The target is the ribonuclease P protein component from Actinomycetes.

Target sequence: MLPAANRLKKKSDFAIALSGRKINSKSFQLFLHRSTENAPPKAGLIVAKSVGNSVVRHRVARKLRHAISPILPLLPNGSLLVARAFPQSASEISSTQLSDEFEAALKKALA

Starting binder, a nanobody numbered sequentially along its chain: DVQLVESGGGLVQPGGSLRLSCAASESISSIRMLAWYRQGPGEQRELVAVIIGDDLRLYADSVKGRFTISRDNAKNMVYLLMSNLRPEDTAVYYCNRNGYGPWGQGTQVTVSS

Co-folded model of the target and the binder:
């Protein structure tokens, strides 16, 4: 689970993040909205039923959180980040492969 | 997993500079993200700087403009150049891939007034 201070909770913040820069990777979309607000960076996940059953969705969510958690505190203040899983994320992609996808996508989003 | 060994710490005056080094036991060219953490007395370990790929660098607000992370893939080294050091930068410094360990012994930086 992401730290509470860095967790997106509000529906309005999700909508704002989804309006930001979009990067498609193999297993997920990454959305990054940046602002000048002096607020800690926040991240959220979208893992819809199209990804799979409850077990599959929890596994995918856990792998995405694992990829996001190490970097989240250093994102610029005012950052809102959303990772939306594709159905392909239900395949047996390792946590290492997913983390590499995330790091590449984040680099593009912050470029 | 790759072993990472920190060095270059020491005693320095406020306003001074140090360069920390992190030697990897094997090639880091395929490792996208590398990071420096620090742990002050009685504090939790905190992320200080990260380099993603060869050129994307992110820093904690407390060190922005003063610290620079870099990597040399040919030498299997990660560096942290610290300038304008302050007493609050006193800590054991660690390098790591992603904060999940394993952790080395670190290198002590002491900034004395």
């Amino acid at each position: 689970m992401l730290p509470a201070a860095n967790r997106l909770k509000k529906k309005s913040d999700f909508a704002i993040a989804l309006s930001g820069r979009k990067i498609n990777s193999k297993s997920f979309q990454l959305f990054l909205h940046r602002s000048t607000e002096n607020a800690p960076p926040k991240a959220g996940l979208i893992v819809a039923k199209s990804v799979g059953n409850s077990v599959v969705r929890h596994r995918v969510a856990r792998k995405l959180r694992h990829a996001i958690s190490p970097i989240l505190p250093l994102l610029p203040n005012g950052s809102l980040l959303v990772a939306r899983a594709f159905p392909q994320s239900a395949s047996e992609i390792s946590s290492t492969q997913l983390s590499d996808e995330f790091e590449a996508a984040l680099k593009k989003a912050l470029a | 997993d790759v072993q990472l060994v920190e060095s270059g710490g020491g005693l320095v005056q406020p306003g001074g500079s140090l360069r920390l080094s992190c030697a990897a036991s094997e090639s880091i060219s395929s490792i996208r993200m590398l990071a420096w953490y620090r742990q002050g007395p009685g504090e939790q370990r905190e992320l200080v700087a990260v380099i993603i790929g060869d050129d994307l660098r992110l820093y904690a607000d407390s060190v922005k403009g003063r610290f620079t992370i870099s990597r040399d893939n040919a030498k299997n080294m990660v560096y942290l150049l610290m300038s304008n050091l302050r007493p609050e930068d006193t800590a054991v410094y660690y390098c790591n891939r992603n904060g999940y360990g394993p952790w080395g012994q670190g290198t002590q930086v002491t900034v004395s007034s």

All structures and binding outcomes described here come from a structure prediction model, and none has been measured experimentally.

The first trial, p.Asp55Asn, alters a CDR2 aspartate that forms a salt bridge with the target's Lys107. The variant is far less likely to bind, by the model, which cannot place it reliably on the target. Asparagine keeps the shape but lacks the charge, suggesting that this particular carboxylate helps to position the starting binder.

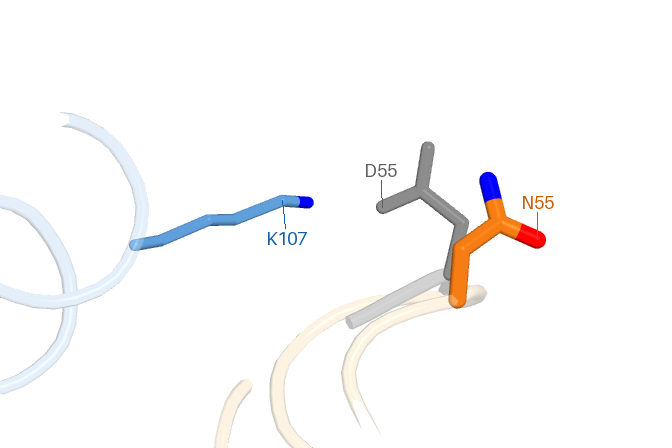
The p.Asp55Asn substitution beside target Lys107, with the old side chain in gray, the new one in orange and the target in blue. Dashes in these pictures mark polar contacts in a single prediction; only those that persist from model to model count as bonds in the text.

In CDR1, p.Arg32Lys replaces an arginine that pairs with target Asp100 and rests against Glu103 and Ala104. The substitution is predicted to be very harmful. No dependable binding arrangement emerges, so positive charge alone is evidently insufficient here, and side-chain shape may matter more.

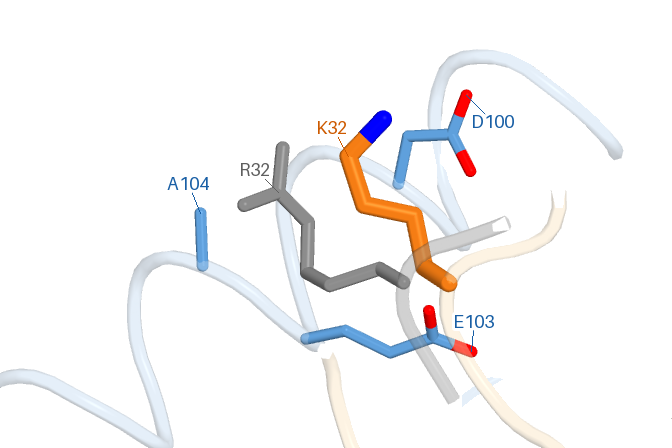
Binder position 32 in p.Arg32Lys, with target Asp100, Glu103 and Ala104.

The CDR3 asparagine changed by p.Asn98Asp lies against the target's Pro70. This variant is inferior by the score. The aspartate only grazes His66 and Pro70, and the binder's Met33 loses contact with target Ile71. A negative charge may be poorly accommodated beside the nonpolar proline ring.

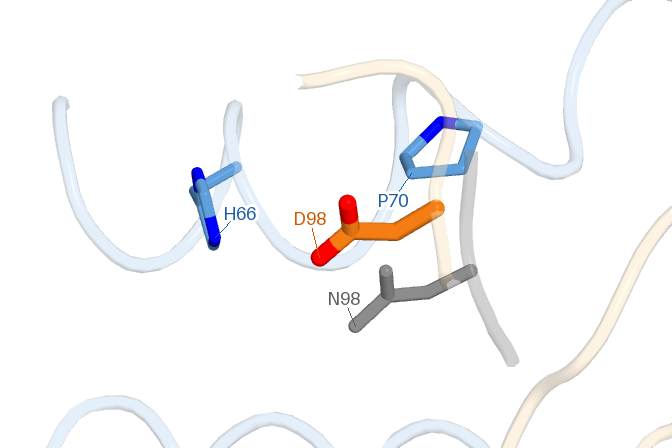
Target His66 and Pro70 around the site of p.Asn98Asp.

Next, p.Gly53Gln adds a side chain to a CDR2 glycine that just brushes target Lys107. By the model, binding becomes less likely. Glutamine makes equally faint contact, while the neighbouring Ile52 comes away from that lysine, perhaps because the loop shifts without its flexible glycine.

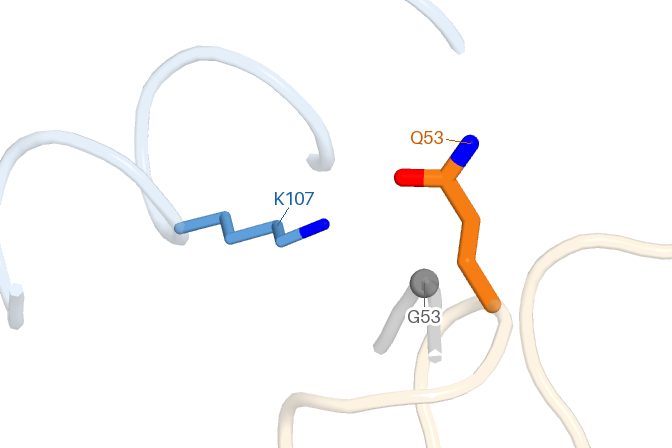
A close view of p.Gly53Gln and target Lys107.

With p.Asp55Gln, the salt-bridge partner of target Lys107 becomes a longer, neutral amide. The result is greatly inferior by the score. Its placement on the target is uncertain, and extra reach apparently does not make up for the aspartate.

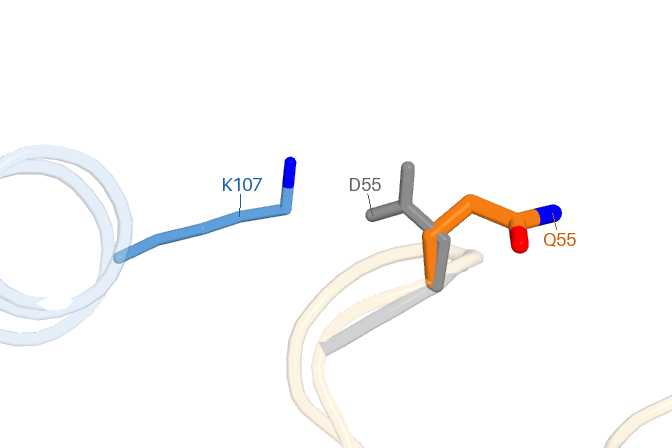
The p.Asp55Gln variant laid onto the parent sequence's pose, near target Lys107.

The p.Arg32Tyr trial puts an aromatic ring in place of the arginine that contacts target Asp100, Glu103 and Ala104. The model predicts considerable harm. Tyrosine still lies against Glu103 and Ala104 but forms no salt bridge, and its broad, rigid ring may fit this helical surface too poorly to compensate.

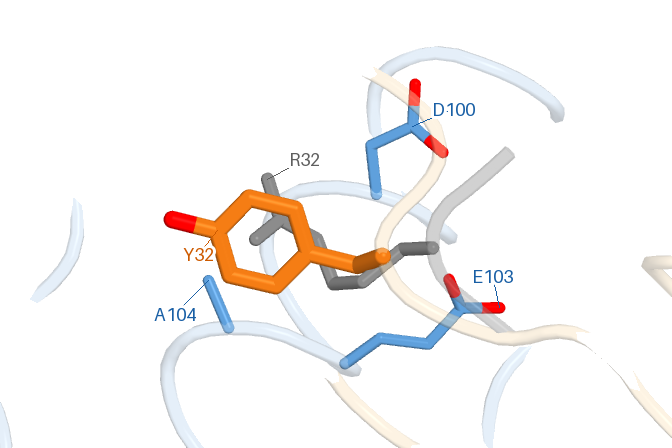
The p.Arg32Tyr substitution facing target Asp100, Glu103 and Ala104.

In p.Asp55Glu, the acid paired with target Lys107 keeps its charge and grows by one methylene group. This variant is much less likely to bind, by the model, and has no trustworthy pose. Since both amides and the longer acid fare badly, the position seems to favor aspartate's combination of short length and charge.

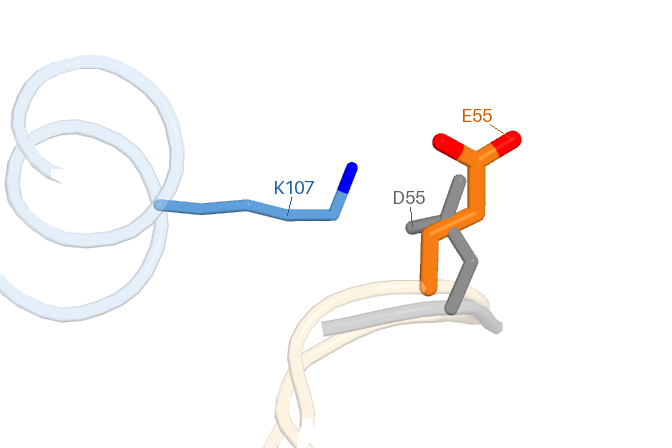
Target Lys107 and p.Asp55Glu, with the variant laid onto the parent sequence's pose.

The adjacent CDR2 leucine, which contacts target Lys107 and Leu110, is exchanged for its isomer in p.Leu56Ile. The variant is superior by the score and becomes the parent sequence. Isoleucine retains only the Leu110 contact, and the binder's Ile52 leaves target Ile71. These losses do not explain the gain, although branching nearer the backbone might steady the loop.

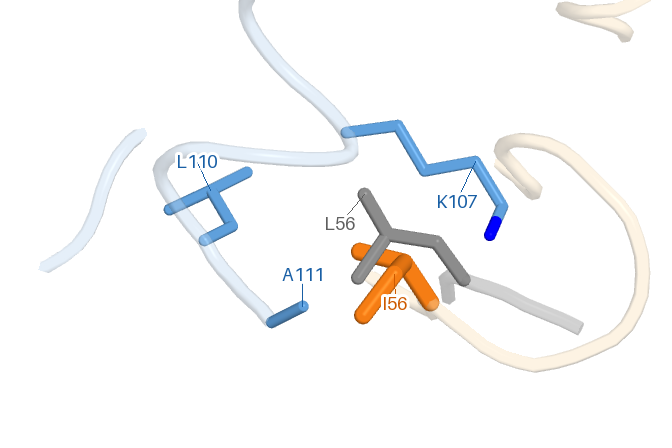
The p.Leu56Ile substitution among target Lys107, Leu110 and Ala111.

In this parent sequence, Arg32 contacts target Glu103 and Ala104 and holds Asp100 through a salt bridge and a hydrogen bond to its backbone. The trial replaces it through p.Arg32Ile. This is predicted to be helpful, and the parent sequence now carries both new isoleucines.

Ile32 gives up Asp100 but lies against Glu103, Ala104 and Lys107. The binder's Ile56 also reaches Lys107, while Asp55 loses its salt bridge to it. A compact, branched hydrocarbon plausibly fits the alanine and the aliphatic stems of the charged residues better than lysine or tyrosine, though those were tried before p.Leu56Ile. Neither original salt bridge is indispensable to the predicted complex.

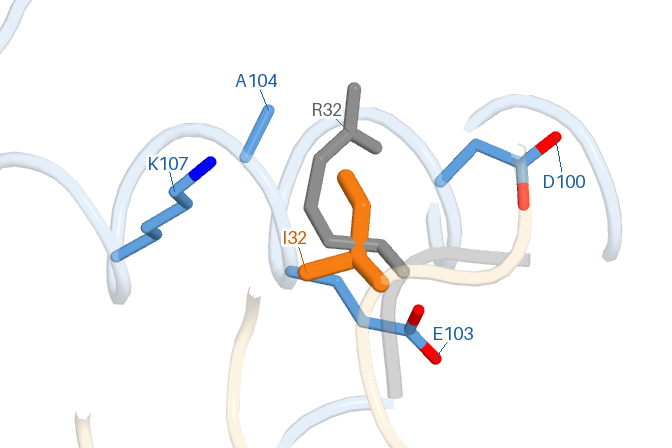
Binder position 32 in p.Arg32Ile, alongside target Asp100, Glu103, Ala104 and Lys107.

The p.Gly53Glu trial introduces an acid at the glycine that skims target Lys107. Binding is far less likely, by the model. No convincing pose is found despite the complementary charges, which suggests a problem of space or backbone conformation.

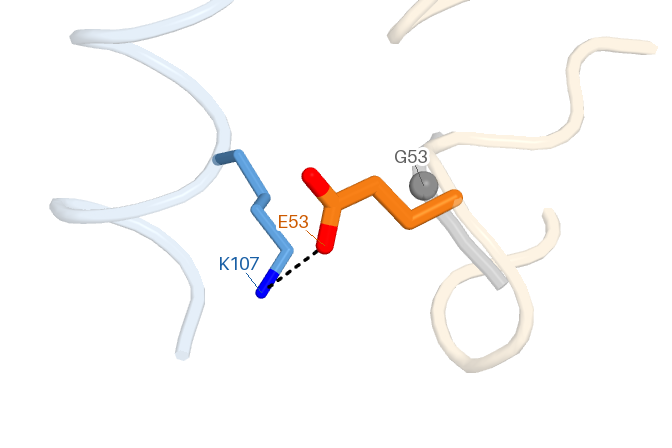
The site of p.Gly53Glu next to target Lys107.

A smaller, branched side chain enters the same lightly contacting position through p.Gly53Thr. By the score, it is markedly inferior. Threonine sits against target Lys107, but the binder's Ile56 no longer does, so the new contact may come at the cost of the loop's overall fit.

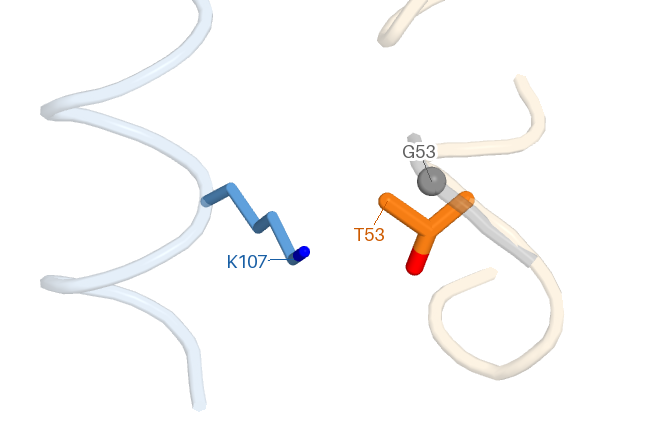
The p.Gly53Thr substitution shown with target Lys107.

Further along CDR2, p.Leu58Asp changes a leucine that nestles against target Leu74 and Leu75, where a helix gives way to a loop. The predicted effect is severely harmful. The model cannot settle on a complex, probably because burying a carboxylate against this hydrophobic patch is costly.

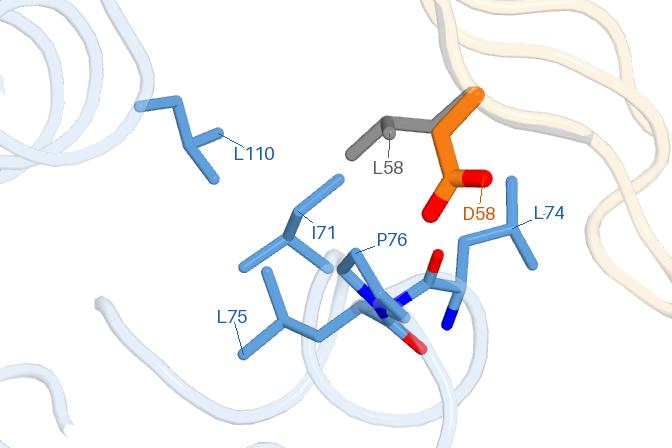
The p.Leu58Asp variant laid onto the parent sequence's pose, amid target Ile71, Leu74, Leu75, Pro76 and Leu110.

The p.Leu58Val substitution shortens the side chain facing those same target leucines while keeping it nonpolar. The variant proves far inferior by the score. Valine touches Leu74 but no longer Leu75, implying that the patch needs leucine's reach as well as its hydrophobicity.

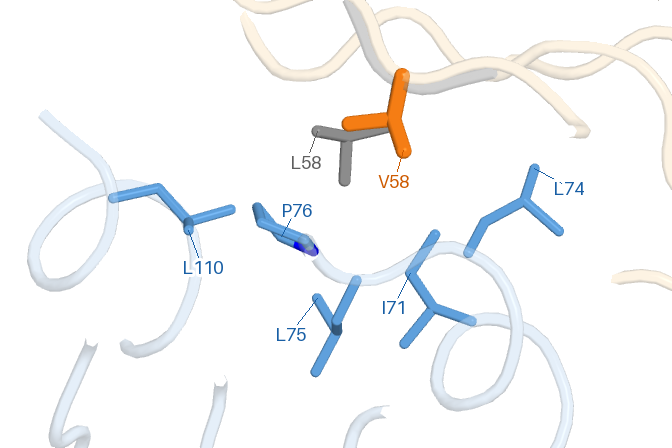
Target Ile71, Leu74, Leu75, Pro76 and Leu110 surrounding p.Leu58Val.

With p.Gly53Ser, a small polar residue replaces the glycine at the edge of target Lys107. The substitution is predicted to be strongly harmful. Serine lies against the lysine and hydrogen-bonds to it, yet the binder's Ile56 loses its own contact there. Every side chain tried at position 53 is unfavorable, consistent with a loop that needs glycine's small size or conformational freedom.

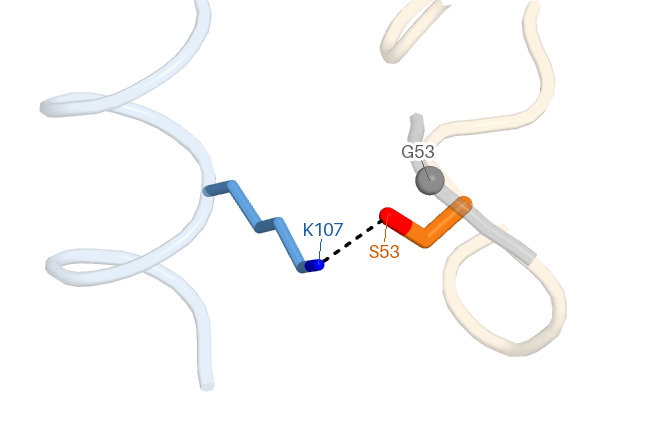
A close view of p.Gly53Ser with target Lys107.

In CDR3, p.Tyr100Gln removes a tyrosine that rests on target His66 and Pro70 and hydrogen-bonds to the His66 backbone. The change is predicted to be harmless, with no clear benefit, and the parent sequence is retained. Glutamine makes only glancing contact with His66 and Ser99, so the tyrosine's interactions appear to contribute little overall.

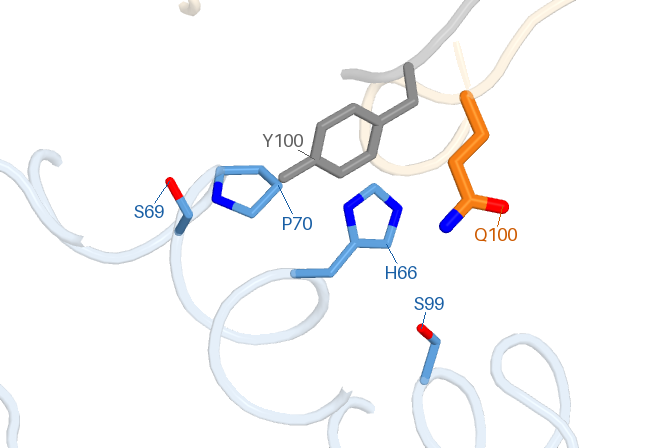
The p.Tyr100Gln substitution near target His66, Ser69, Pro70 and Ser99.

The p.Tyr100Arg trial exchanges that tyrosine, with its contacts to target His66 and Pro70, for a long cationic side chain. By the model, this variant is more likely to bind, and it becomes the parent sequence. Arginine forms salt bridges with target Asp100 and Glu103, hydrogen-bonds to the Thr96 backbone and lies against Ser99. Elsewhere, framework Leu47 gains contact with target Ile71, while the binder's Ile56 leaves Lys107. The advantage probably comes from bringing a positive charge to an acidic stretch of helix, which neither tyrosine nor glutamine can do.

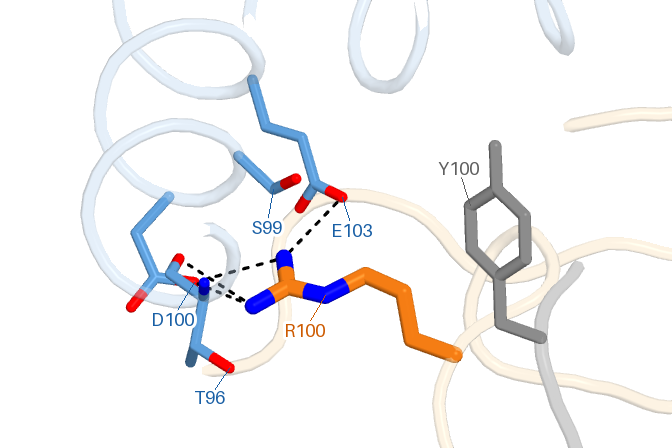
The p.Tyr100Arg substitution with target Thr96, Ser99, Asp100 and Glu103, the old binder laid onto the new pose.

The best design overall is p.Leu56Ile + p.Arg32Ile + p.Tyr100Arg. It is far superior to the starting binder by the score, and its interface is predicted with confidence.

Final sequence: DVQLVESGGGLVQPGGSLRLSCAASESISSIIMLAWYRQGPGEQRELVAVIIGDDIRLYADSVKGRFTISRDNAKNMVYLLMSNLRPEDTAVYYCNRNGRGPWGQGTQVTVSS

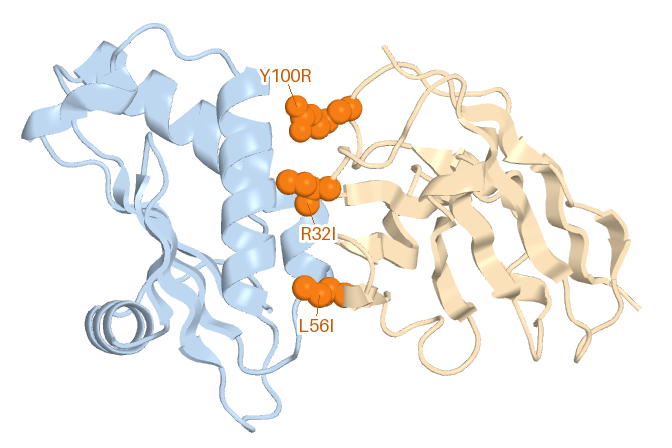
The whole final complex, with the target in pale blue, the binder in pale orange and the side chains that differ from the start as orange spheres.

For this largely helical site, the predictions favor broad nonpolar coverage alongside a focused charged interaction. The target's Ile71, Leu74 and Leu75 patch is covered by the binder's Leu47, Val50 and Leu58, with position 58 needing leucine's length and hydrophobicity. The target surface from Glu103 to Leu110 is met by Ile32, Met33, Ile52 and Ile56, and isoleucine is the best residue tried at both 32 and 56. The target's acidic Asp100 and Glu103 suit an arginine at binder position 100, supported by a salt bridge from Arg97 to target Asp100 and a hydrogen bond from Asn98 to target Glu103.

The predictions also favor keeping the binder's Gly53 and Asp55, although Asp55 was varied only while its salt bridge was present. They argue against adding a side chain at 53, placing lysine or tyrosine at 32, shortening or charging 58, and introducing an acid at 98.